Mutating an antibody Fv against a Nitrosomonas helix-turn-helix motif

The target is a helix-turn-helix motif from Nitrosomonas, possibly one domain of a larger protein. The site is mostly helical, with a few loop residues, and mixes hydrophobic side chains with charged ones. All structures and binding effects here are computed rather than measured, so however plausible they look, they remain predictions.

Target sequence: MEKITDSSGNIFTDLGFNPEQSAIYTLRAELMSNLRKTIRERKWTQEEAAKVLNIGQSRVSDLMRGKWEKFSLDMLITLAIRVGKRIGITVV

Starting Fv: VH: EVQLQQSGPELVKPGASVKMSCKASGYTFTSSAMHWNKQSHGKSLEWIGYIAPQYEVPGYNHKFKGKATLTVDKSSSTAYMDVRTLTSEDSAVYYCGRRYGQRFDYWGQGTTLTVSS VL: DVLMTQTPLSLPVSLGDQASISCRSSQTLQRSNGEILLEWYLQKPGQSPKLLIYKGSNRFSGVPDRFSGSGSGTDFTLKISRVEAEDLGVYYCFQTLGGSHTFGGGTKLEIK

A model of the two together, with the target as the first chain:
């Protein structure tokens, strides 16, 4: 059993990003992962996904290849809404 | 016990592609990023990039964008690196490494790639 | 990109000597909270690198206390108080500032 005694518990902090960036990057990665899962579950071709998302097919390819640095948080929220997701925010 | 087991040595011709693997065991694969590092004979280590298995998102050293592609298979706890359009400059030992708590605490044994005509 | 400069490139020693290896970065490796994003690794011949020091000065588990890391800002030092045969190999500093990752060029610790 692995003990996590001095891990931050956040992959981006472990990559050397500061806490503010890590929080934003975690949200971007989570949204991207959800979008990719949705596209796979709905069995869209990249062409079909491009039409639904209202972006170029090359941008869909970037999304599916995990090029998260090319997608801002604003863009990922926009794409999530276009595929029919609802976005809520919890601040603790 | 954490272990990173890399695939065996590769001898390939220029222009080909190669896909090497790094199988992780002894920890929750999705809890840590997997990194790849290159070491040409007699030279320093170079960082290639990472993949975050939880999100399946990679990040790359700009020098390796377009050259290396990092992926994972979560069901087998295996990270992969594809290196394409091989030249003699790609001949090196390639290491996978787990980053945990802002450090490389475990490394694979290395995969030797030889690109020769 | 954060540049990392290690000196010396080669450090010949006799067993029992003190050794000192320098690493300089082109940017501060210190976060606003004081945390230092600098690590030291040893690669023995034919082996994978192994962690010695993380966060500038913390010895990793199992690393002998003859190894010590120090420094701040852009200037960092690894010291070995009494070199043993098992310490021979190539030492690398490594930085991760802002998600950028750079190894130093290496310092070969070898017998005179």
């Amino acid at each position: 059993m692995e003990k996590i005694t001095d891990s931050s518990g956040n992959i981006f902090t472990d990559l050397g990003f500061n806490p503010e960036q890590s929080a934003i990057y975690t949200l971007r990665a989570e949204l991207m992962s959800n979008l990719r899962k949705t596209i796979r579950e709905r069995k869209w071709t990249q062409e079909e996904a491009a039409k639904v998302l209202n972006i170029g097919q090359s941008r869909v390819s970037d999304l599916m290849r995990g090029k998260w640095e090319k997608f801002s948080l604003d863009m990922l929220i926009t794409l999530a809404i276009r595929v029919g997701k609802r976005i809520g925010i919890t601040v603790v | 016990e954490v272990q990173l087991q890399q695939s065996g040595p590769e001898l390939v011709k220029p222009g080909a592609s190669v896909k090497m693997s790094c199988k992780a065991s002894g920890y929750t694969f999705t809890s840590s990023a997997m990194h790849w590092n290159k070491q040409s004979h007699g030279k320093s280590l170079e960082w290639i990039g990472y993949i975050a298995p939880q999100y399946e998102v990679p990040g790359y050293n700009h020098k390796f964008k377009g050259k290396a592609t990092l992926t994972v298979d979560k069901s087998s706890s295996t990270a992969y690196m594809d290196v394409r359009t091989l030249t003699s400059e790609d001949s090196a030992v390639y290491y996978c490494g787990r980053r945990y708590g802002q450090r490389f605490d475990y490394w694979g044994q290395g995969t030797t790639l030889t690109v020769s005509s | 990109d954060v540049l990392m400069t290690q000196t010396p490139l080669s450090l010949p020693v006799s067993l029992g000597d003190q050794a000192s290896i320098s690493c300089r970065s082109s940017q501060t490796l210190q976060r606003s909270n004081g945390e230092i994003l600098l690590e030291w690794y040893l690669q023995k011949p034919g082996q994978s690198p192994k962690l010695l020091i993380y966060k500038g000065s913390n010895r990793f588990s199992g690393v002998p206390d003859r190894f010590s890391g120090s420094g701040s800002g852009t200037d960092f030092t690894l010291k070995i108080s009494r070199v043993e045969a098992e310490d021979l190999g190539v030492y690398y500093c490594f930085q991760t500032l802002g998600g950028s990752h750079t190894f130093g060029g290496g310092t070969k610790l070898e017998i005179k």

Residues are numbered sequentially along each chain, not by an antibody convention. In the starting model, CDR-H2 covers one side of the site. Heavy-chain Y50 rests on target L15 and hydrogen-bonds to W68, heavy-chain A52 meets target I11, and heavy-chain Y55 lies against target A29 and E30. CDR-H3 reaches target I4, D6, S7, T13 and D14, while the light chain meets target L15, G16 and F17. Each round mutates the parent sequence, meaning the best design so far, and is compared with it.

Round 1 combines heavy-chain Y50L + E56Q with light-chain L37S + H101W. As a result, much predicted affinity is lost. Heavy-chain L50 still contacts target L15, but leucine has no polar group to keep the hydrogen bond to W68. Heavy-chain Q56 keeps its backbone bond to target R36, light-chain W101 stays on target L15, and light-chain S37 gives up a faint contact with target G16. The Fv also shifts on the target, breaking the hydrogen bonds from light-chain R31 to target F17 and from light-chain G98 to target G16. The lost bonds are a plausible cause, though no one mutation can be blamed. The parent sequence stays.

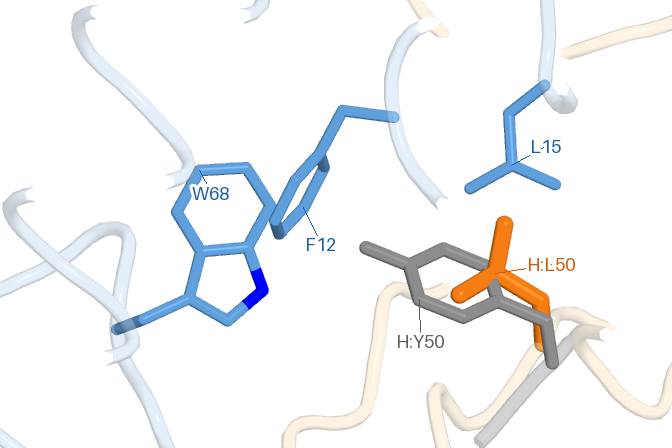
Heavy-chain Y50L near target F12, L15 and W68, with the old side chain in gray, the new one in orange and target residues in blue. In every panel, a dashed line is a polar contact in that particular model; the text counts only contacts that most of the models share.

Round 2 is heavy-chain G101R, in CDR-H3, which strengthens predicted binding. The glycine only grazes target D6, S7 and D14. The arginine lies against D6 and hydrogen-bonds to D14 through its own backbone. Elsewhere, heavy-chain R99 settles against target D14, and light-chain H101 gains a hydrogen bond to the backbone of target L15. A long, positively charged side chain probably suits this acidic patch, offering contact surface that glycine cannot. G101R enters the parent sequence.

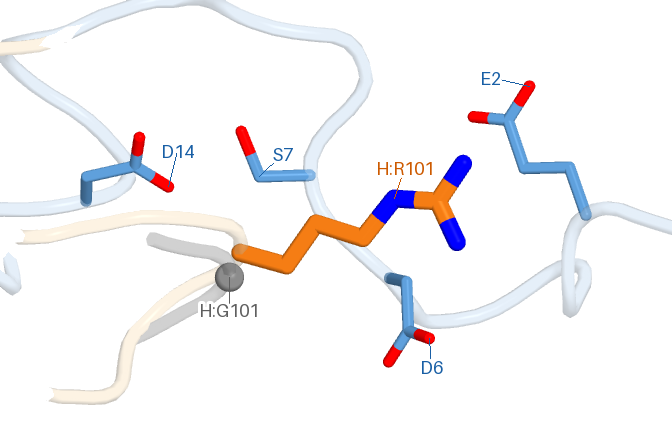
Heavy-chain G101R near target E2, D6, S7 and D14.

Round 3 makes light-chain G99L, in CDR-L3. Under this mutation, predicted affinity goes down. The glycine sits lightly beside target L15, G16 and F17, and the leucine makes a firmer contact with F17. However, neighboring light-chain G98 loses its backbone-to-backbone hydrogen bond with target G16, and light-chain H101 no longer packs against target L15. The loop may need glycine's small size or flexibility to lie close to the target, in which case one added hydrophobic contact is a poor trade. The mutation is dropped.

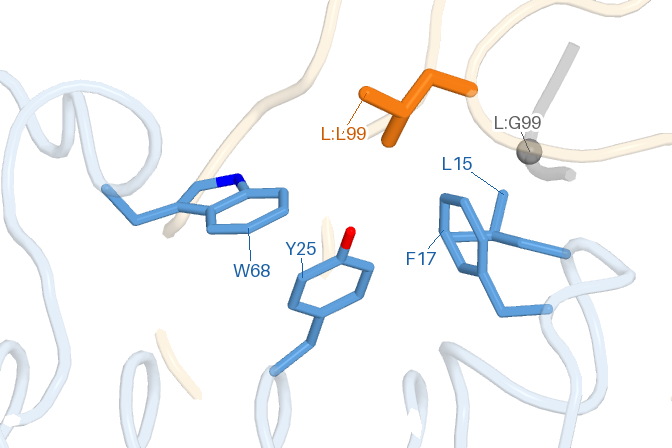
Light-chain G99L near target L15, F17, Y25 and W68.

Round 4 makes light-chain R31L, in CDR-L1. This variant is predicted to bind about as strongly as the parent sequence. The arginine hydrogen-bonds to the backbone of target G16 and F17, whereas the leucine merely brushes N18. Those bonds appear to be worth little overall, perhaps because water can satisfy the same groups. The parent sequence keeps R31.

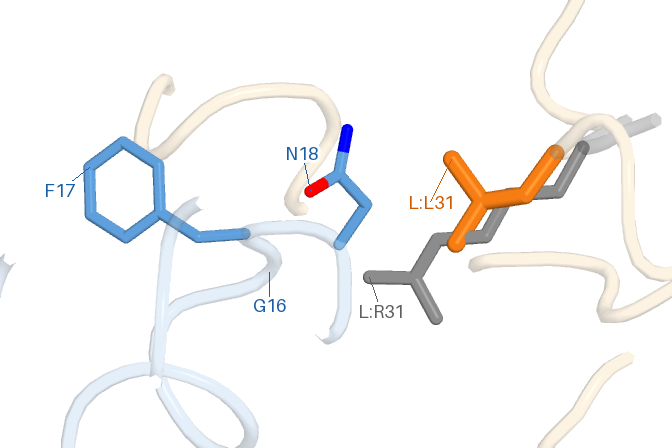
Light-chain R31L near target G16, F17 and N18.

Round 5 joins heavy-chain R101S to light-chain R31H + G98L + G99Y. As a result, predicted affinity falls steeply. Heavy-chain S101 keeps the backbone bond to target D14 but loses the contact with D6. Light-chain H31 trades the bonds to target G16 and F17 for contact with N18. In CDR-L3, Y99 reaches target F17, while L98 loses the backbone bond to G16 and has no stable contact left. Given rounds 2 to 4, the shortened heavy-chain 101 and the bulkier CDR-L3 are the likelier causes, but their shares cannot be separated. None of these mutations is kept.

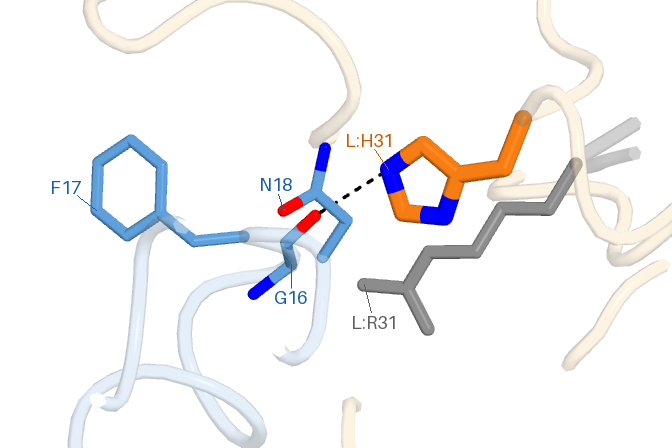
Light-chain R31H near target G16, F17 and N18.

Round 6 is heavy-chain Y55N, in CDR-H2, which greatly weakens predicted binding. In the parent sequence the tyrosine lies across target I11, A29 and E30. Asparagine loses all of that, leaving only a new hydrogen bond from its backbone to target R36. Since this is a single mutation, it suggests that covering this helical surface with a large ring matters, and that a small polar side chain cannot substitute. Y55 stays.

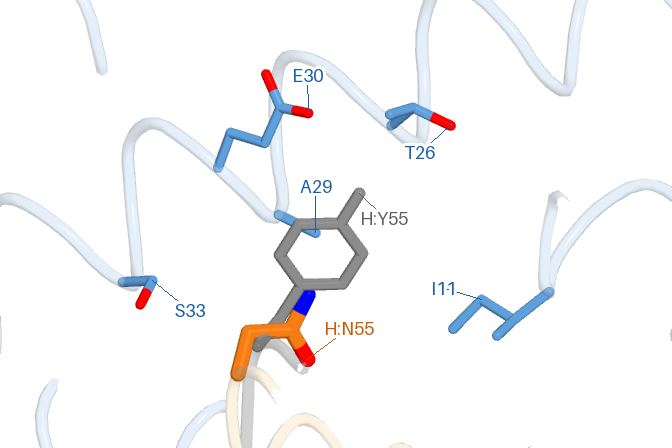
Heavy-chain Y55N near target I11, T26, A29, E30 and S33.

Round 7 makes light-chain E35V, in CDR-L1. Under this mutation, predicted affinity holds steady. Neither the glutamate nor the valine keeps a lasting contact with the target, which probably explains why removing the charge makes little difference. The parent sequence is unchanged.

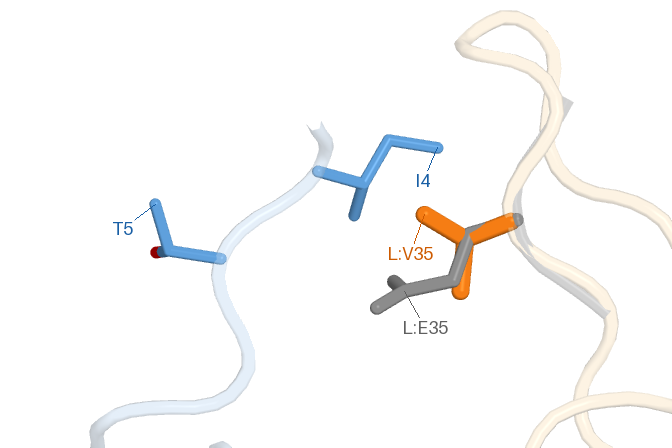
Light-chain E35V with target I4 and T5.

Round 8 combines heavy-chain Y55R + R99K + Y100K with light-chain R31T. This variant is expected to bind far less strongly. Heavy-chain R55 contacts target A29, E30 and S33, forms a salt bridge with E30 and bonds to R36 through its backbone, but loses I11. Heavy-chain K99 only grazes target D14 and L15, where arginine packed against D14 and hydrogen-bonded to its backbone. Heavy-chain K100 picks up target S7. Light-chain T31 falls out of contact, and light-chain H101 loses its bond to target L15. The new salt bridge does not rescue the set. Losing the ring at heavy-chain 55 and the arginine at 99 may both contribute, and the set is discarded.

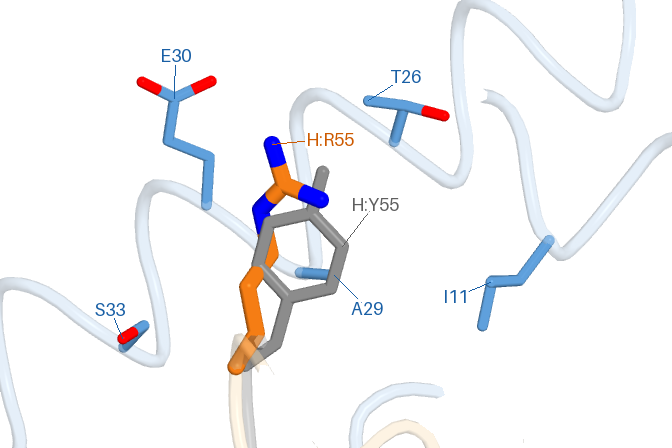
Heavy-chain Y55R near target I11, T26, A29, E30 and S33.

Round 9 combines heavy-chain H35F + Y55L with light-chain R31T + E35Q. As a result, a large amount of predicted affinity is lost. Heavy-chain F35, in CDR-H1, presses on target L15, which the histidine hardly reaches. Heavy-chain L55 keeps target A29 and E30 and adds the backbone bond to R36, but loses I11. Light-chain T31 loses the arginine's hydrogen bonds, and light-chain Q35 remains out of contact. Heavy-chain Y50, although unmutated, loses its hydrogen bond to target W68. Both light-chain positions tolerate other substitutions, so suspicion falls on the heavy-chain pair, without singling out either. The parent sequence stays.

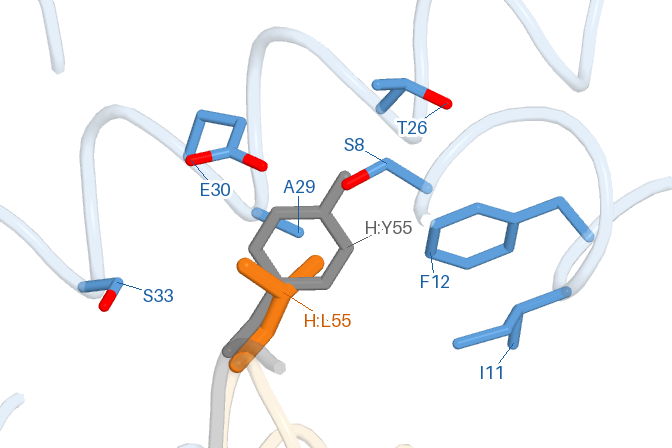
Heavy-chain Y55L near target I11, F12, T26, A29, E30 and S33.

Round 10 is light-chain T96V, in CDR-L3, which weakens predicted binding. Threonine and valine are similar in shape, and both only skim target L15 and G16. The one contact lost is remote from the mutation in sequence, between heavy-chain R99 and target D14. The contacts do not clearly explain this result. The mutation is not kept.

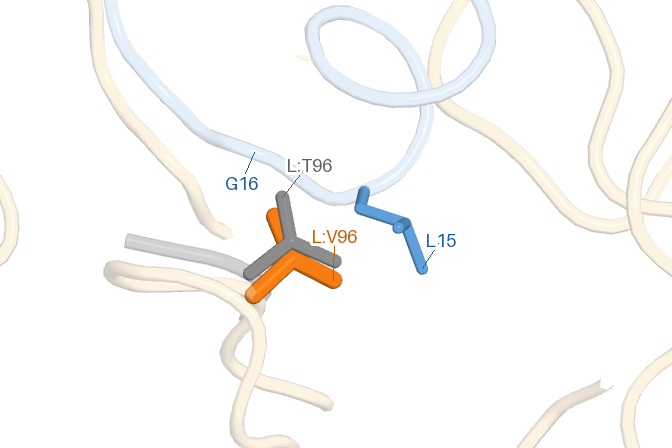
Light-chain T96V near target L15 and G16.

Round 11 makes heavy-chain Y55W. Under this mutation, predicted affinity is essentially level. Tryptophan keeps the tyrosine's contacts with target I11, A29 and E30, extends to F12, T26 and S33, and adds the backbone bond to R36. Of the replacements tried here, it alone is aromatic and it alone retains I11. This suggests that a broad ring is what the surface needs, and that extra coverage does not automatically help. The parent sequence keeps Y55.

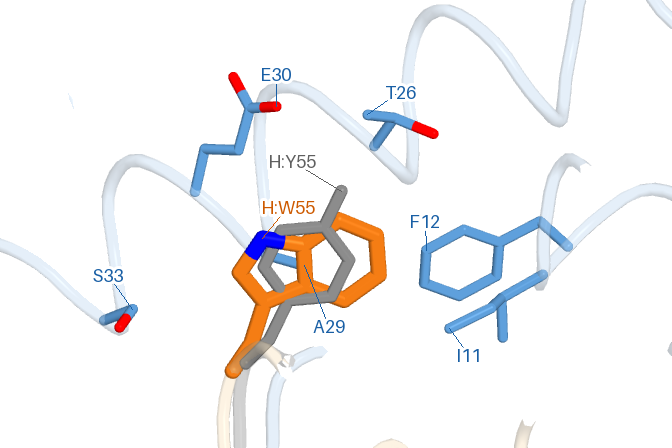
Heavy-chain Y55W near target I11, F12, T26, A29, E30 and S33.

Round 12 makes heavy-chain P58V, in CDR-H2. This variant is predicted to bind more strongly. The proline rests against target G66, while the valine forms a backbone-to-backbone hydrogen bond with G66 and contacts K67. Proline lacks a backbone NH and restricts the chain's shape, so replacing it plausibly lets CDR-H2 pair with this target loop. Heavy-chain V57 also gains contact with target A29. The improvement comes despite the loss of hydrogen bonds from heavy-chain E56 to target R36 and from light-chain H101 to target L15. P58V joins G101R in the parent sequence.

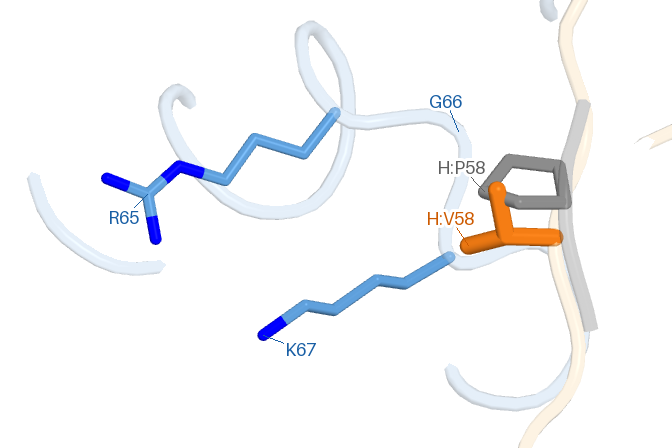
Heavy-chain P58V near target R65, G66 and K67.

Round 13 makes light-chain S32T, in CDR-L1. As a result, predicted affinity is neither gained nor lost to any clear degree. Neither residue holds a contact with the target, so the added methyl group presumably has nothing to act on. The parent sequence stays.

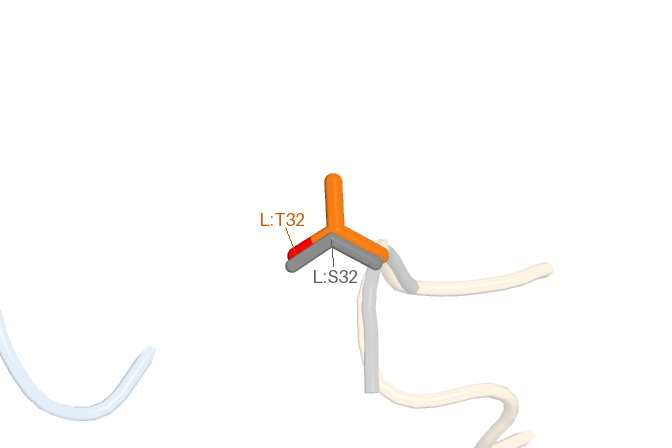
Light-chain S32T, with no target residue close enough to be drawn.

Round 14 is heavy-chain Q102M, in CDR-H3, which leaves predicted binding about as it is. Methionine gives up the glutamine's contact with target T13 but keeps the hydrogen bond to D14. That bond comes from the binder's backbone, which may be why the side chain can change at little cost. Q102 is retained.

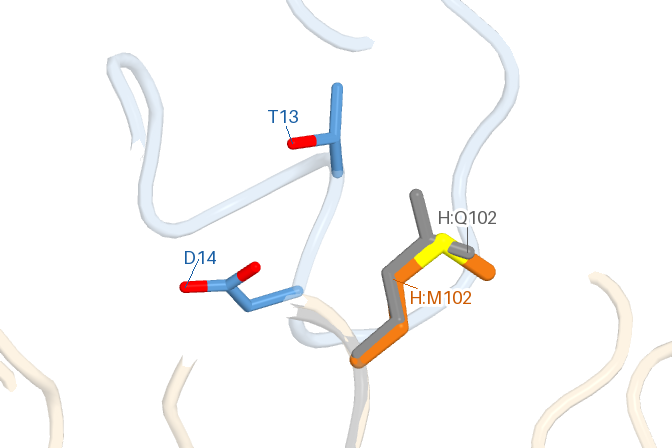
Heavy-chain Q102M near target T13 and D14.

Round 15 combines heavy-chain A33S + A52I + Y100L with light-chain T96A. Under these mutations, predicted affinity goes up. The clearest change is at heavy-chain 52, where alanine reaches only target I11 and isoleucine contacts I11, F12 and L15. Heavy-chain S33 and L100 and light-chain A96 touch the target only lightly, as their predecessors did. Heavy-chain E56 regains its backbone bond to target R36, and heavy-chain V57 and R101 add contacts with target G66 and S7, respectively. Against that, packing is lost between heavy-chain Y55 and target I11, heavy-chain R99 and target D14, and light-chain H101 and target L15. Better filling of the hydrophobic patch by I52 is an attractive explanation, but no variant isolates it. The R99 contact also disappears in round 10, so its loss alone is a poor guide to the outcome. All four mutations are carried forward.

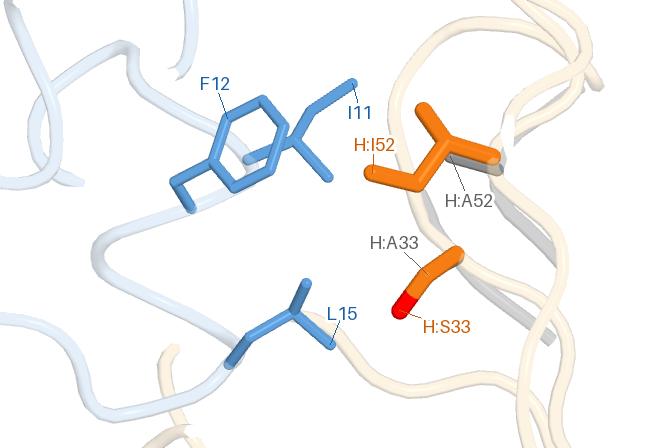
Heavy-chain A52I + A33S near target I11, F12 and L15.

The round 15 design is the best overall and is predicted to bind far more strongly than the starting Fv, with a confidently modelled interface. It carries heavy-chain A33S + A52I + P58V + Y100L + G101R and light-chain T96A.

Final Fv: VH: EVQLQQSGPELVKPGASVKMSCKASGYTFTSSSMHWNKQSHGKSLEWIGYIIPQYEVVGYNHKFKGKATLTVDKSSSTAYMDVRTLTSEDSAVYYCGRRLRQRFDYWGQGTTLTVSS VL: DVLMTQTPLSLPVSLGDQASISCRSSQTLQRSNGEILLEWYLQKPGQSPKLLIYKGSNRFSGVPDRFSGSGSGTDFTLKISRVEAEDLGVYYCFQALGGSHTFGGGTKLEIK

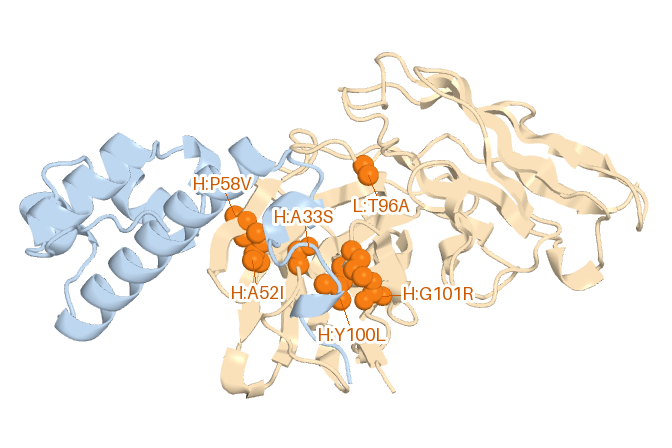
The whole final complex, with the target in pale blue, the binder in pale orange and the side chains that differ from the start as orange spheres.

The predictions favor an interface carried mainly by CDR-H2 and CDR-H3. Heavy-chain 55 needs a large aromatic side chain, tyrosine or tryptophan, over target A29 and E30. Heavy-chain 58 does better as valine than as proline, pairing its backbone with target G66. Heavy-chain 101 favors arginine, which forms a salt bridge with target D6 in the final model. With less certainty, because they were changed only in combinations, the models favor isoleucine at heavy-chain 52 against target I11, F12 and L15, tyrosine at 50 to hydrogen-bond with target W68, and arginine at 99 beside target D14.

On the light chain, the predictions favor keeping G98 and G99 so that CDR-L3 can bond to the backbone of target G16. Light-chain 31, 32 and 35 and heavy-chain 102 each tolerate a single substitution without gaining from it. The changes to avoid are bulk at those CDR-L3 glycines, valine at light-chain 96, and a small polar residue, or probably any non-aromatic one, at heavy-chain 55.